A tyrosine in a loop near the C-terminus stands out in the binding site of this bacterial Bro-N domain-containing protein, where it met both chains of the starting antibody Fv.

Target sequence: MSSDTKISIRFFDDREVRAVWDEKNAKWWFSALDIVAVLRDQSDYTKNRNYWKYLKAKFKKETNQVVSGTTQLKLMAADGKKYKSDMLDCEGVIALGKEFPSKKANRFIEWFTYSPESIDGKK

Starting Fv sequence: VH: EVQLVESGGGVVQPGRSLRLSCAASGFTFSDFNMHWVRQAPGRGLEWVAVILDDGSITHYVDSVKGRFTISRDNSKNTLYLQMNSLRAEDTAVYFCASSRFFANGVFPYWGQGTLVTVSS VL: DIQMTQSPSSLSASVGDRVTITCRASQSRPYNLNWYQQKPGKAPNLLIFALDYLKSGVPSRFSGSGSGTEFTLTISSLQPEDFAAYYCLQGSPRTVTFGQGTRLEIK

Predicted structure:
């Protein structure tokens, strides 16, 4: 008995970024809360969840592409249980990163889209 | 230094087959998706195919589906393109290119290309 | 999926000129829009990714912009080394699509 779900976990500045493969659409979906945690450099789940709620409301008013590219999938949490999580496709992740005017957000977008060998895994 | 080196190009008659190879070095090959992109003489760039970093998933441009097969051997850091039932319109320089895991059209690394000529 | 229309197909300009190249997409996915430069007999080189981020080492005279389905590459003051072919590129869920290209030639 094996799972059909393909999951990838990558790390940016020691924070996990979880991705789930969507076979039907041939694309990856990324945990919105993982992206928010990376961009805010924030470990507190509740703070990140509240900030994401705020961003979703803002984007909805602006008809931003982040909202139009969002879906929900179940992800495994640290307690071993699966919870519905807001997911972004590649376009949504980049759009979200652009809302953070910081050097960290720029580094993240570069890492997310392409990564020179010296940035991604070497000192 | 990152290097991608294509080989296996040549002149063949329509209906025949060729196998292209792309040898990679200077980066962790198994962390990258690999692509073939071609350019007909005097023409623009056309994406051909992608294979994910672990080889599990492939996609092709419609014009080559059923005729071309992309594959990789991560133990040899090598990408392949098996081209069957070649047609004149397949004449092009074939580049291999790498992308991050997400296959979103960002190609930081390219080979120099290998020429395939299909002529009667 | 995505269709990309690039204009103009060729352009003549002088060193020092400001040049714009336009790319239109059939879908509004601007943050997957990328620009490449290709010199004769060479592989393409990435210039701009994710709409308007310059790749490391690319001169600041290059810039990308756009919204909706219309995107531009701008070279603010042409240098001799900028005479090349330019391509826009957009990723889709299943495929990757290039524009037809723009040849930038010396006047």
């Amino acid at each position: 008995m094996s799972s059909d779900t393909k999951i990838s976990i990558r790390f940016f500045d020691d924070r996990e970024v979880r991705a789930v493969w969507d076979e039907k659409n041939a694309k990856w979906w990324f945990s919105a809360l993982d992206i928010v945690a990376v961009l805010r450099d924030q470990s507190d789940y509740t703070k990140n969840r509240n900030y994401w709620k705020y961003l979703k409301a803002k984007f909805k008013k602006e008809t931003n592409q982040v909202v139009s590219g969002t879906t929900q999938l179940k992800l495994m949490a640290a307690d071993g249980k699966k919870y519905k999580s807001d997911m972004l496709d590649c376009e949504g992740v980049i759009a979200l990163g652009k809302e953070f005017p910081s050097k960290k957000a720029n580094r993240f977008i570069e890492w997310f889209t392409y990564s020179p060998e010296s940035i991604d895994g070497k000192k | 230094e990152v290097q991608l080196v294509e080989s296996g190009g040549g002149v063949v008659q329509p209906g025949r087959s060729l196998r292209l190879s792309c040898a990679a070095s200077g980066f962790t090959f198994s962390d990258f998706n690999m692509h073939w992109v071609r350019q007909a003489p005097g023409r623009g760039l056309e994406w051909v195919a992608v294979i994910l970093d672990d080889g599990s998933i492939t996609h092709y441009v419609d014009s080559v589906k059923g005729r071309f097969t992309i594959s990789r051997d991560n133990s040899k850091n090598t990408l392949y393109l098996q081209m069957n039932s070649l047609r004149a319109e397949d004449t092009a320089v074939y580049f291999c290119a790498s992308s991050r895991f997400f296959a979103n059209g960002v190609f930081p690394y390219w080979g120099q290309g290998t020429l395939v000529t299909v002529s009667s | 999926d995505i269709q990309m229309t690039q204009s103009p197909s060729s352009l003549s300009a002088s060193v020092g000129d400001r040049v714009t190249i336009t790319c239109r997409a059939s879908q509004s996915r601007p943050y997957n829009l990328n620009w490449y430069q290709q010199k004769p007999g060479k592989a393409p080189n990435l210039l701009i990714f994710a709409l308007d981020y310059l790749k490391s080492g690319v001169p600041s005279r290059f810039s990308g912009s756009g919204s909706g389905t219309e995107f531009t590459l701008t070279i603010s003051s042409l240098q001799p080394e900028d005479f090349a072919a330019y391509y826009c590129l957009q990723g889709s869920p299943r495929t990757v699509t290039f524009g037809q290209g723009t040849r930038l030639e010396i006047k």

Every structure and binding outcome described here was computed, not measured. HC and LC mark the antibody's heavy and light chains, each numbered sequentially rather than by an antibody scheme; residues without a prefix belong to the target.

That tyrosine, Tyr114, initially lay against CDR-H3 and the LC framework. CDR-H3 also reached a strand surface bearing Arg10, Trp28 and Phe30, while CDR-L1 and CDR-L2 covered the helical residues Glu91, Ile94 and Lys98.

## Round 1: CDR-H3 and LC framework

HC V106T with LC F49Q was strongly disfavored by the calculation. HC Val106 had packed against Thr113 and Tyr114, and LC Phe49 against Glu110 and Tyr114. With both made polar, no reliable binding arrangement emerged, perhaps because Tyr114 lost hydrophobic cover. The starting Fv remained the working design.

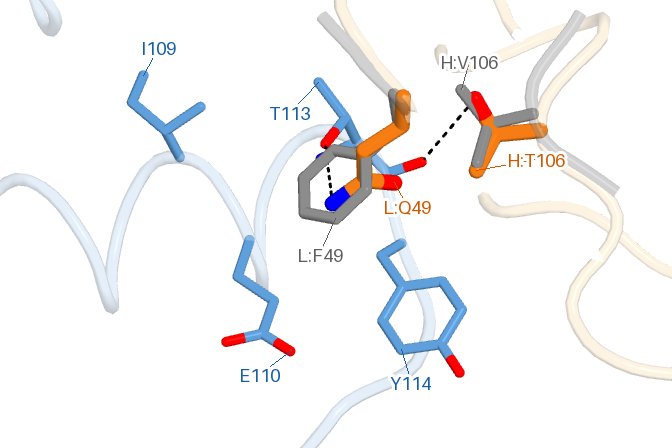
LC F49Q and HC V106T near Glu110, Thr113 and Tyr114, with old side chains gray, new ones orange and target residues blue. Here and below, any dashes link polar atoms that lie close in one sampled model; some don't hold up in repeat predictions, and the text doesn't count them.

## Round 2: CDR-H3

HC F102W with HC V106T improved predicted binding, and both were carried forward. HC Phe102 had touched Phe30 and Phe112; the larger indole added Arg10, Trp28 and Trp111 and hydrogen-bonded to the Phe112 backbone. HC Thr106 still met Tyr114, and HC Asp31 gained a salt bridge with Arg10. Threonine's acceptability here suggested that LC F49Q had caused the earlier loss.

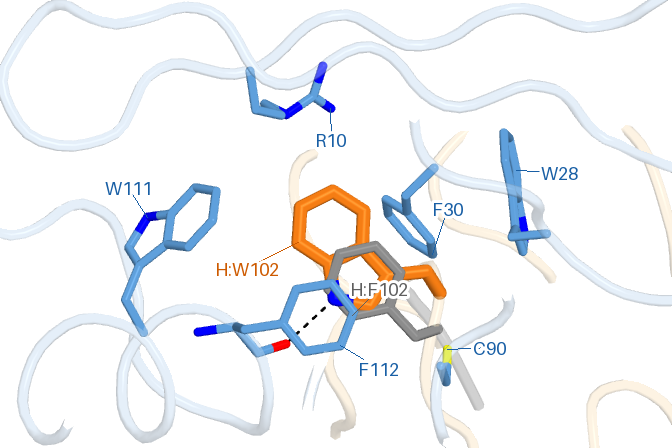
HC F102W among Arg10, Trp28, Phe30, Trp111 and Phe112.

## Round 3: CDR-H1 and LC framework

HC D31W with LC F49Y left predicted binding essentially unchanged, and neither was kept. HC Trp31 traded the Arg10 salt bridge for packing on Glu117, Lys122 and Lys123. LC Tyr49 reproduced the phenylalanine's contacts with Glu110, Thr113 and Tyr114, suggesting that either ring suited this surface.

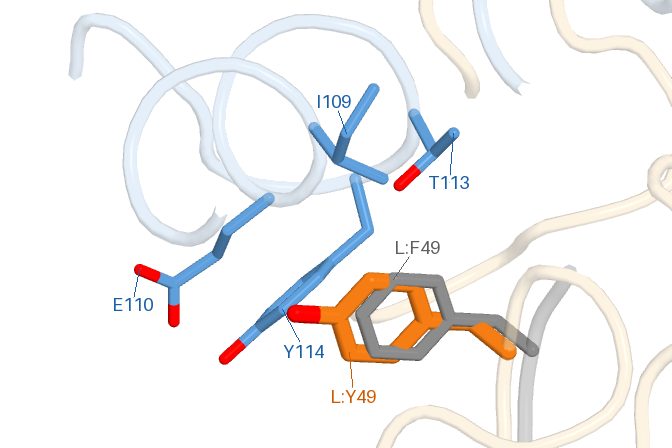
LC F49Y beside Glu110, Thr113 and Tyr114.

## Round 4: CDR-H2 and CDR-H3

HC S56D with HC P108E ranked far lower and was discarded. HC Ser56 had hydrogen-bonded to Lys6, but the aspartate found no lasting partner. HC Glu108 kept the proline's contact with Tyr114 and added Pro116, while HC Arg100 lost Tyr114. Placing a charge against these rings, or losing proline's rigidity, may have been costly.

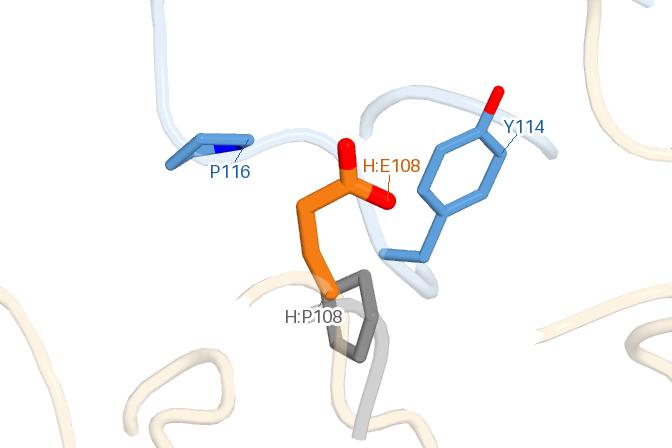
HC P108E next to Tyr114 and Pro116.

## Round 5: CDR-H3 and CDR-L1

The combination of HC R100H and LC N32L was superior by the score and entered the working design. HC Arg100 had hydrogen-bonded to the Trp111 and Ser115 backbones, whereas histidine only grazed Arg10, Thr113, Tyr114 and Ser118. LC Leu32 replaced the asparagine's hydrogen bonds to Glu91 with packing, and HC Trp102 switched its hydrogen bond from Phe112 to Ser8. These contacts did not readily explain the gain, although removing a positive charge near Arg10 may have helped.

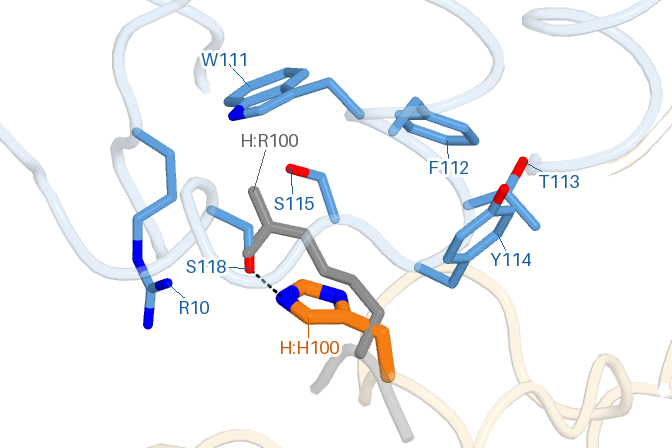
HC R100H with Arg10, Trp111, Thr113, Tyr114, Ser115 and Ser118.

## Round 6: CDR-H1 and CDR-H2

HC F32Y with HC I57Y ranked about level with the working design, which was retained. HC Tyr32, like the phenylalanine, only skimmed Tyr114, now also brushing Pro116. HC Tyr57 packed on Ala26, where isoleucine had faintly touched Trp21. Both positions appeared peripheral.

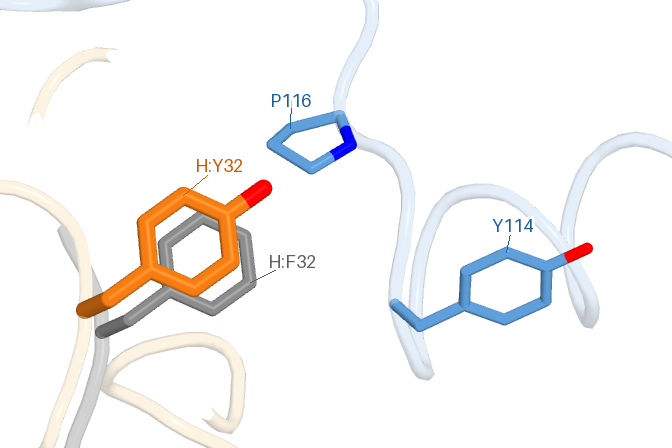
HC F32Y near Tyr114 and Pro116.

## Round 7: CDR-H2 and CDR-H3

With HC L52D and HC F101Y, predicted binding was reduced, so both were dropped. HC Asp52 formed a salt bridge with Lys6 but gave up the leucine's packing on Trp21. HC Tyr101 kept Ser8, Arg10 and Trp28 and reached Lys6, yet lost a backbone hydrogen bond to Trp28. The new ion pair may not have repaid these losses.

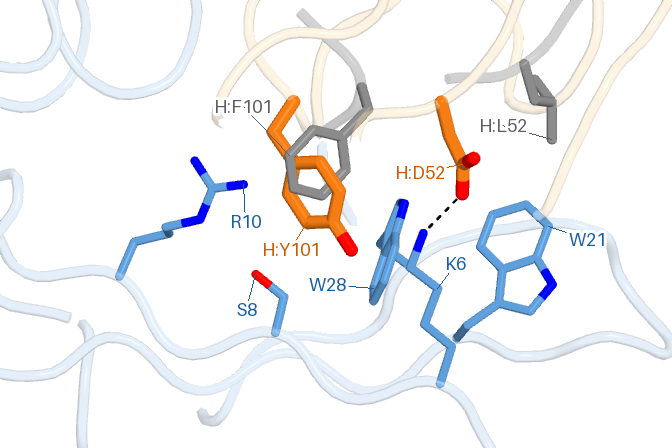
HC F101Y and HC L52D with Lys6, Ser8, Arg10, Trp21 and Trp28.

## Round 8: CDR-H3

HC F101S with HC W102F was inferior by the score and was set aside. HC Ser101 hydrogen-bonded to Arg10 but lacked the ring's packing on Ser8, Arg10 and Trp28. HC Phe102 retained much of the tryptophan's footprint, without Val17, Trp111 or the Ser8 hydrogen bond. Shrinking both side chains probably left the strand surface less well covered.

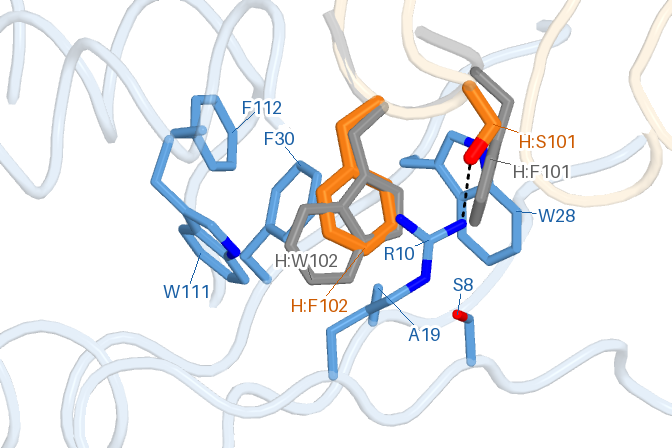
HC W102F and HC F101S with Ser8, Arg10, Trp28, Phe30, Trp111 and Phe112.

## Round 9: CDR-H3 and CDR-L3

HC W102R with LC R94L was favored by the calculation, and both were adopted. HC Arg102 gave up the indole's contacts with Ser8, Arg10, Val17, Ala19 and Trp28, but still packed on Phe30, Trp111 and Phe112 and hydrogen-bonded to the Trp111 and Phe112 backbones. Arginine can lie against aromatic rings while donating to carbonyls at a helix end, which plausibly suited this spot. LC Leu94 kept the Ala26 contact while removing a charge, and may also have contributed.

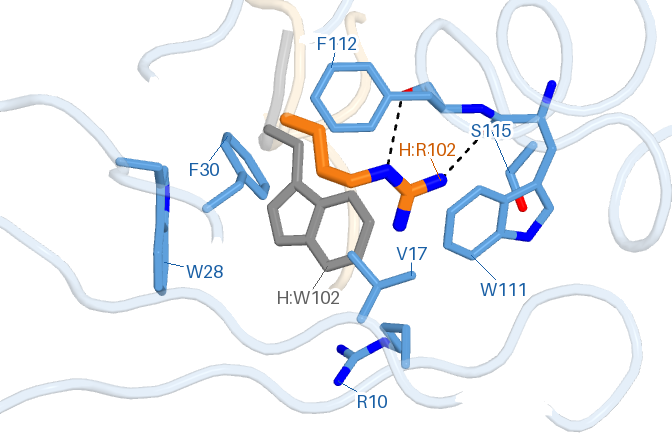
HC W102R with Arg10, Trp28, Phe30, Trp111 and Phe112.

## Round 10: CDR-H2 and CDR-L2

HC L52F with LC Y53D sharply reduced predicted binding and was not retained. HC Phe52 kept Trp21 and added Trp28. LC Asp53 formed a salt bridge with Lys98 but lost the tyrosine's packing across Lys98, Asn106 and Ile109, the likelier source of the penalty. The salt bridge between HC Asp31 and Arg10 also disappeared.

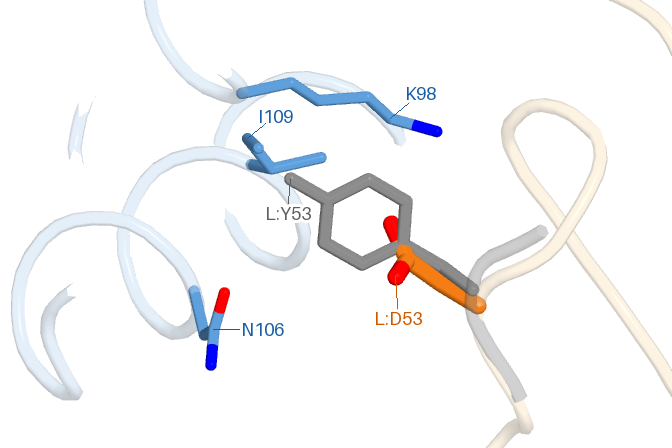
LC Y53D beside Lys98, Asn106 and Ile109.

## Round 11: CDR-H3 and CDR-L2

HC R102H with LC Y53S ranked lower, leaving the working design in place. HC His102 held Phe30 and Phe112 and gained Trp28, but lost the arginine's packing and hydrogen bond at Trp111. LC Ser53 offered only a hydrogen bond to Lys98 in place of the ring's packing, and nearby LC contacts with Glu91 and Ile94 lapsed. Either shortened side chain could have been responsible.

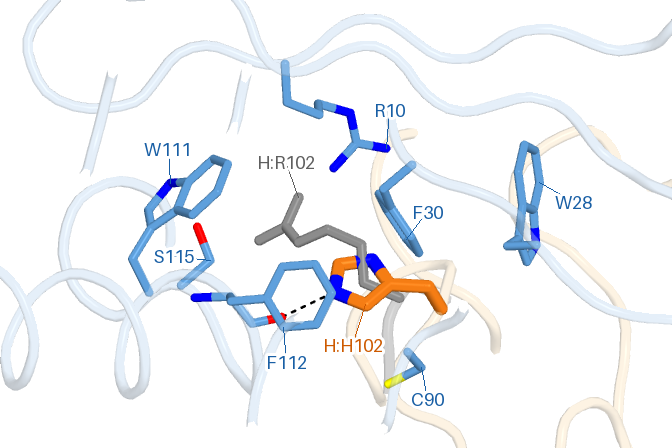
HC R102H with Trp28, Phe30, Trp111 and Phe112.

## Round 12: CDR-H3 and CDR-L3

The calculation disfavored HC H100W with LC P93S, and neither was carried forward. Where histidine had packed only on Tyr114, HC Trp100 spread over Arg10, the Trp111–Ser115 segment and Ser118. It hydrogen-bonded to the Trp111 backbone while HC Arg102 lost its hold on that residue, suggesting competition. LC Ser93 kept the proline's Lys27 contact and hydrogen-bonded to the Trp28 backbone, though it may have loosened its loop.

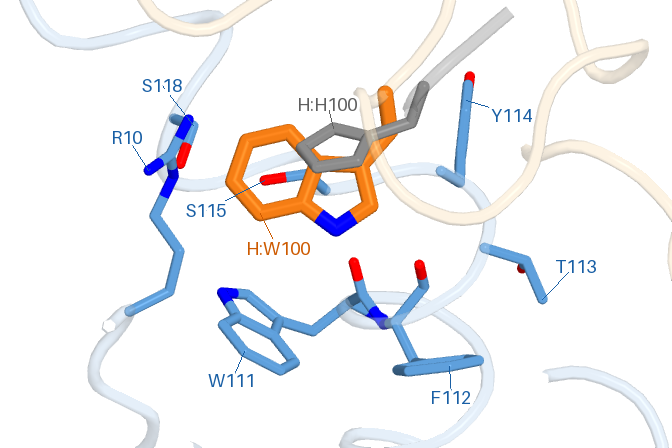
HC H100W with Arg10, Trp111, Thr113, Tyr114, Ser115 and Ser118.

## Round 13: CDR-L2 and CDR-L3

LC Y53K with LC L94F was far inferior by the score and was rejected. Neither new residue held a consistent contact, so the former packing on Lys98, Asn106, Ile109 and Ala26 was lost. The Fv shifted, also losing LC contacts with Lys27, Glu91 and Ile94. Repulsion between LC Lys53 and Lys98 may have added to the cost of removing the ring.

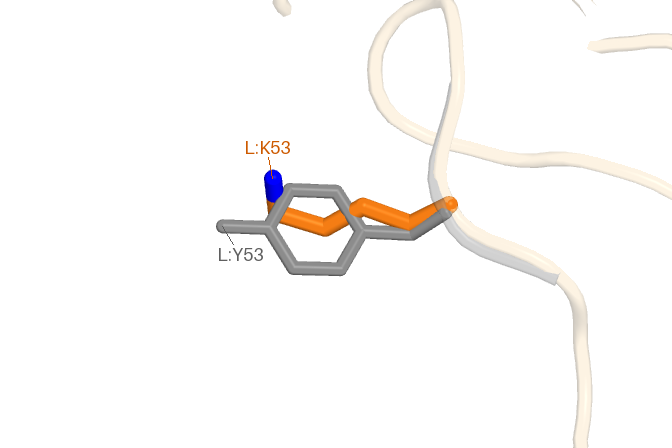
LC Y53K, with the old binder laid onto the new pose and no target residue close enough to be drawn.

## Round 14: CDR-H1

Predicted binding was about the same after HC F27V and HC F32H, and the working design stood. The phenylalanines had only brushed Ser118 and Tyr114, respectively, and their replacements made no persistent contact, consistent with a minor role for both positions.

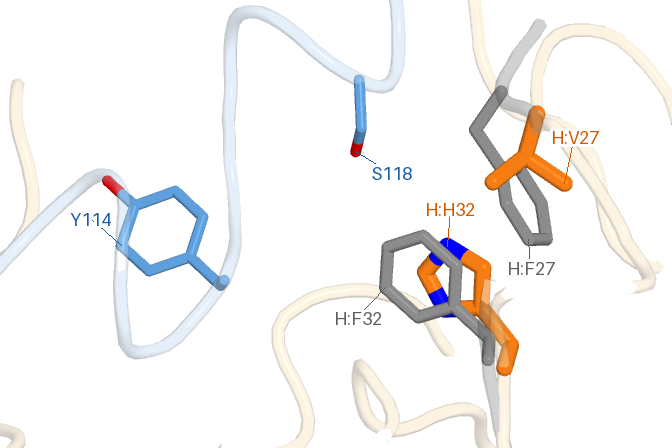
HC F32H and HC F27V near Tyr114 and Ser118.

## What the predictions favored

The best design, from round 9, carried HC R100H, HC F102R, HC V106T, LC N32L and LC R94L. It ranked far higher than the starting Fv, with a confidently modelled interface.

Final Fv sequence: VH: EVQLVESGGGVVQPGRSLRLSCAASGFTFSDFNMHWVRQAPGRGLEWVAVILDDGSITHYVDSVKGRFTISRDNSKNTLYLQMNSLRAEDTAVYFCASSHFRANGTFPYWGQGTLVTVSS VL: DIQMTQSPSSLSASVGDRVTITCRASQSRPYLLNWYQQKPGKAPNLLIFALDYLKSGVPSRFSGSGSGTEFTLTISSLQPEDFAAYYCLQGSPLTVTFGQGTRLEIK

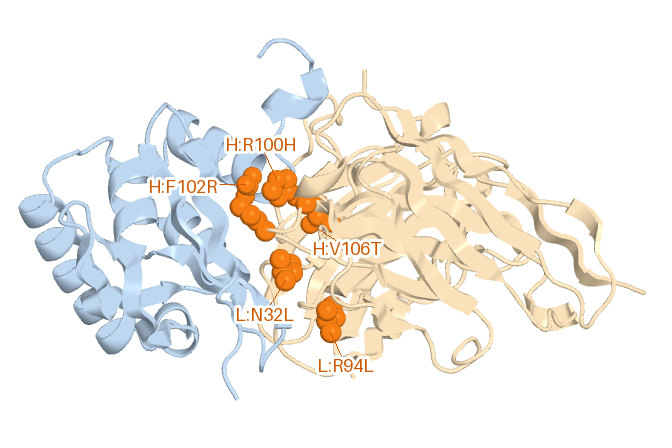
The final complex, with the target pale blue, the binder pale orange and side chains that differ from the start as orange spheres.

Because edits came in pairs, individual preferences remained inferences. The predictions favored aromatic rings at LC 49 against Tyr114, at LC 53 across Lys98, Asn106 and Ile109, and at HC 101 over Arg10 and Trp28. At HC 102 they favored a long donor, best supplied by arginine, that packed on Phe30 and reached the Trp111 and Phe112 backbones, with a modest histidine at HC 100.

Around these, the best design placed leucine at HC 52 on Trp21 and at LC 32 on Glu91, proline at HC 108 on Tyr114, and LC Tyr31 along the Glu91–Lys98 helix. Aspartates at HC 31, HC 53, HC 54 and LC 52 paired with the target's basic residues Arg10, Lys6 and Lys98.

The predictions argued against charged or small polar replacements at HC 52, HC 101, HC 108, LC 49 and LC 53, even when a salt bridge or hydrogen bond resulted, and against crowding HC 102 with a bulky neighbor at HC 100.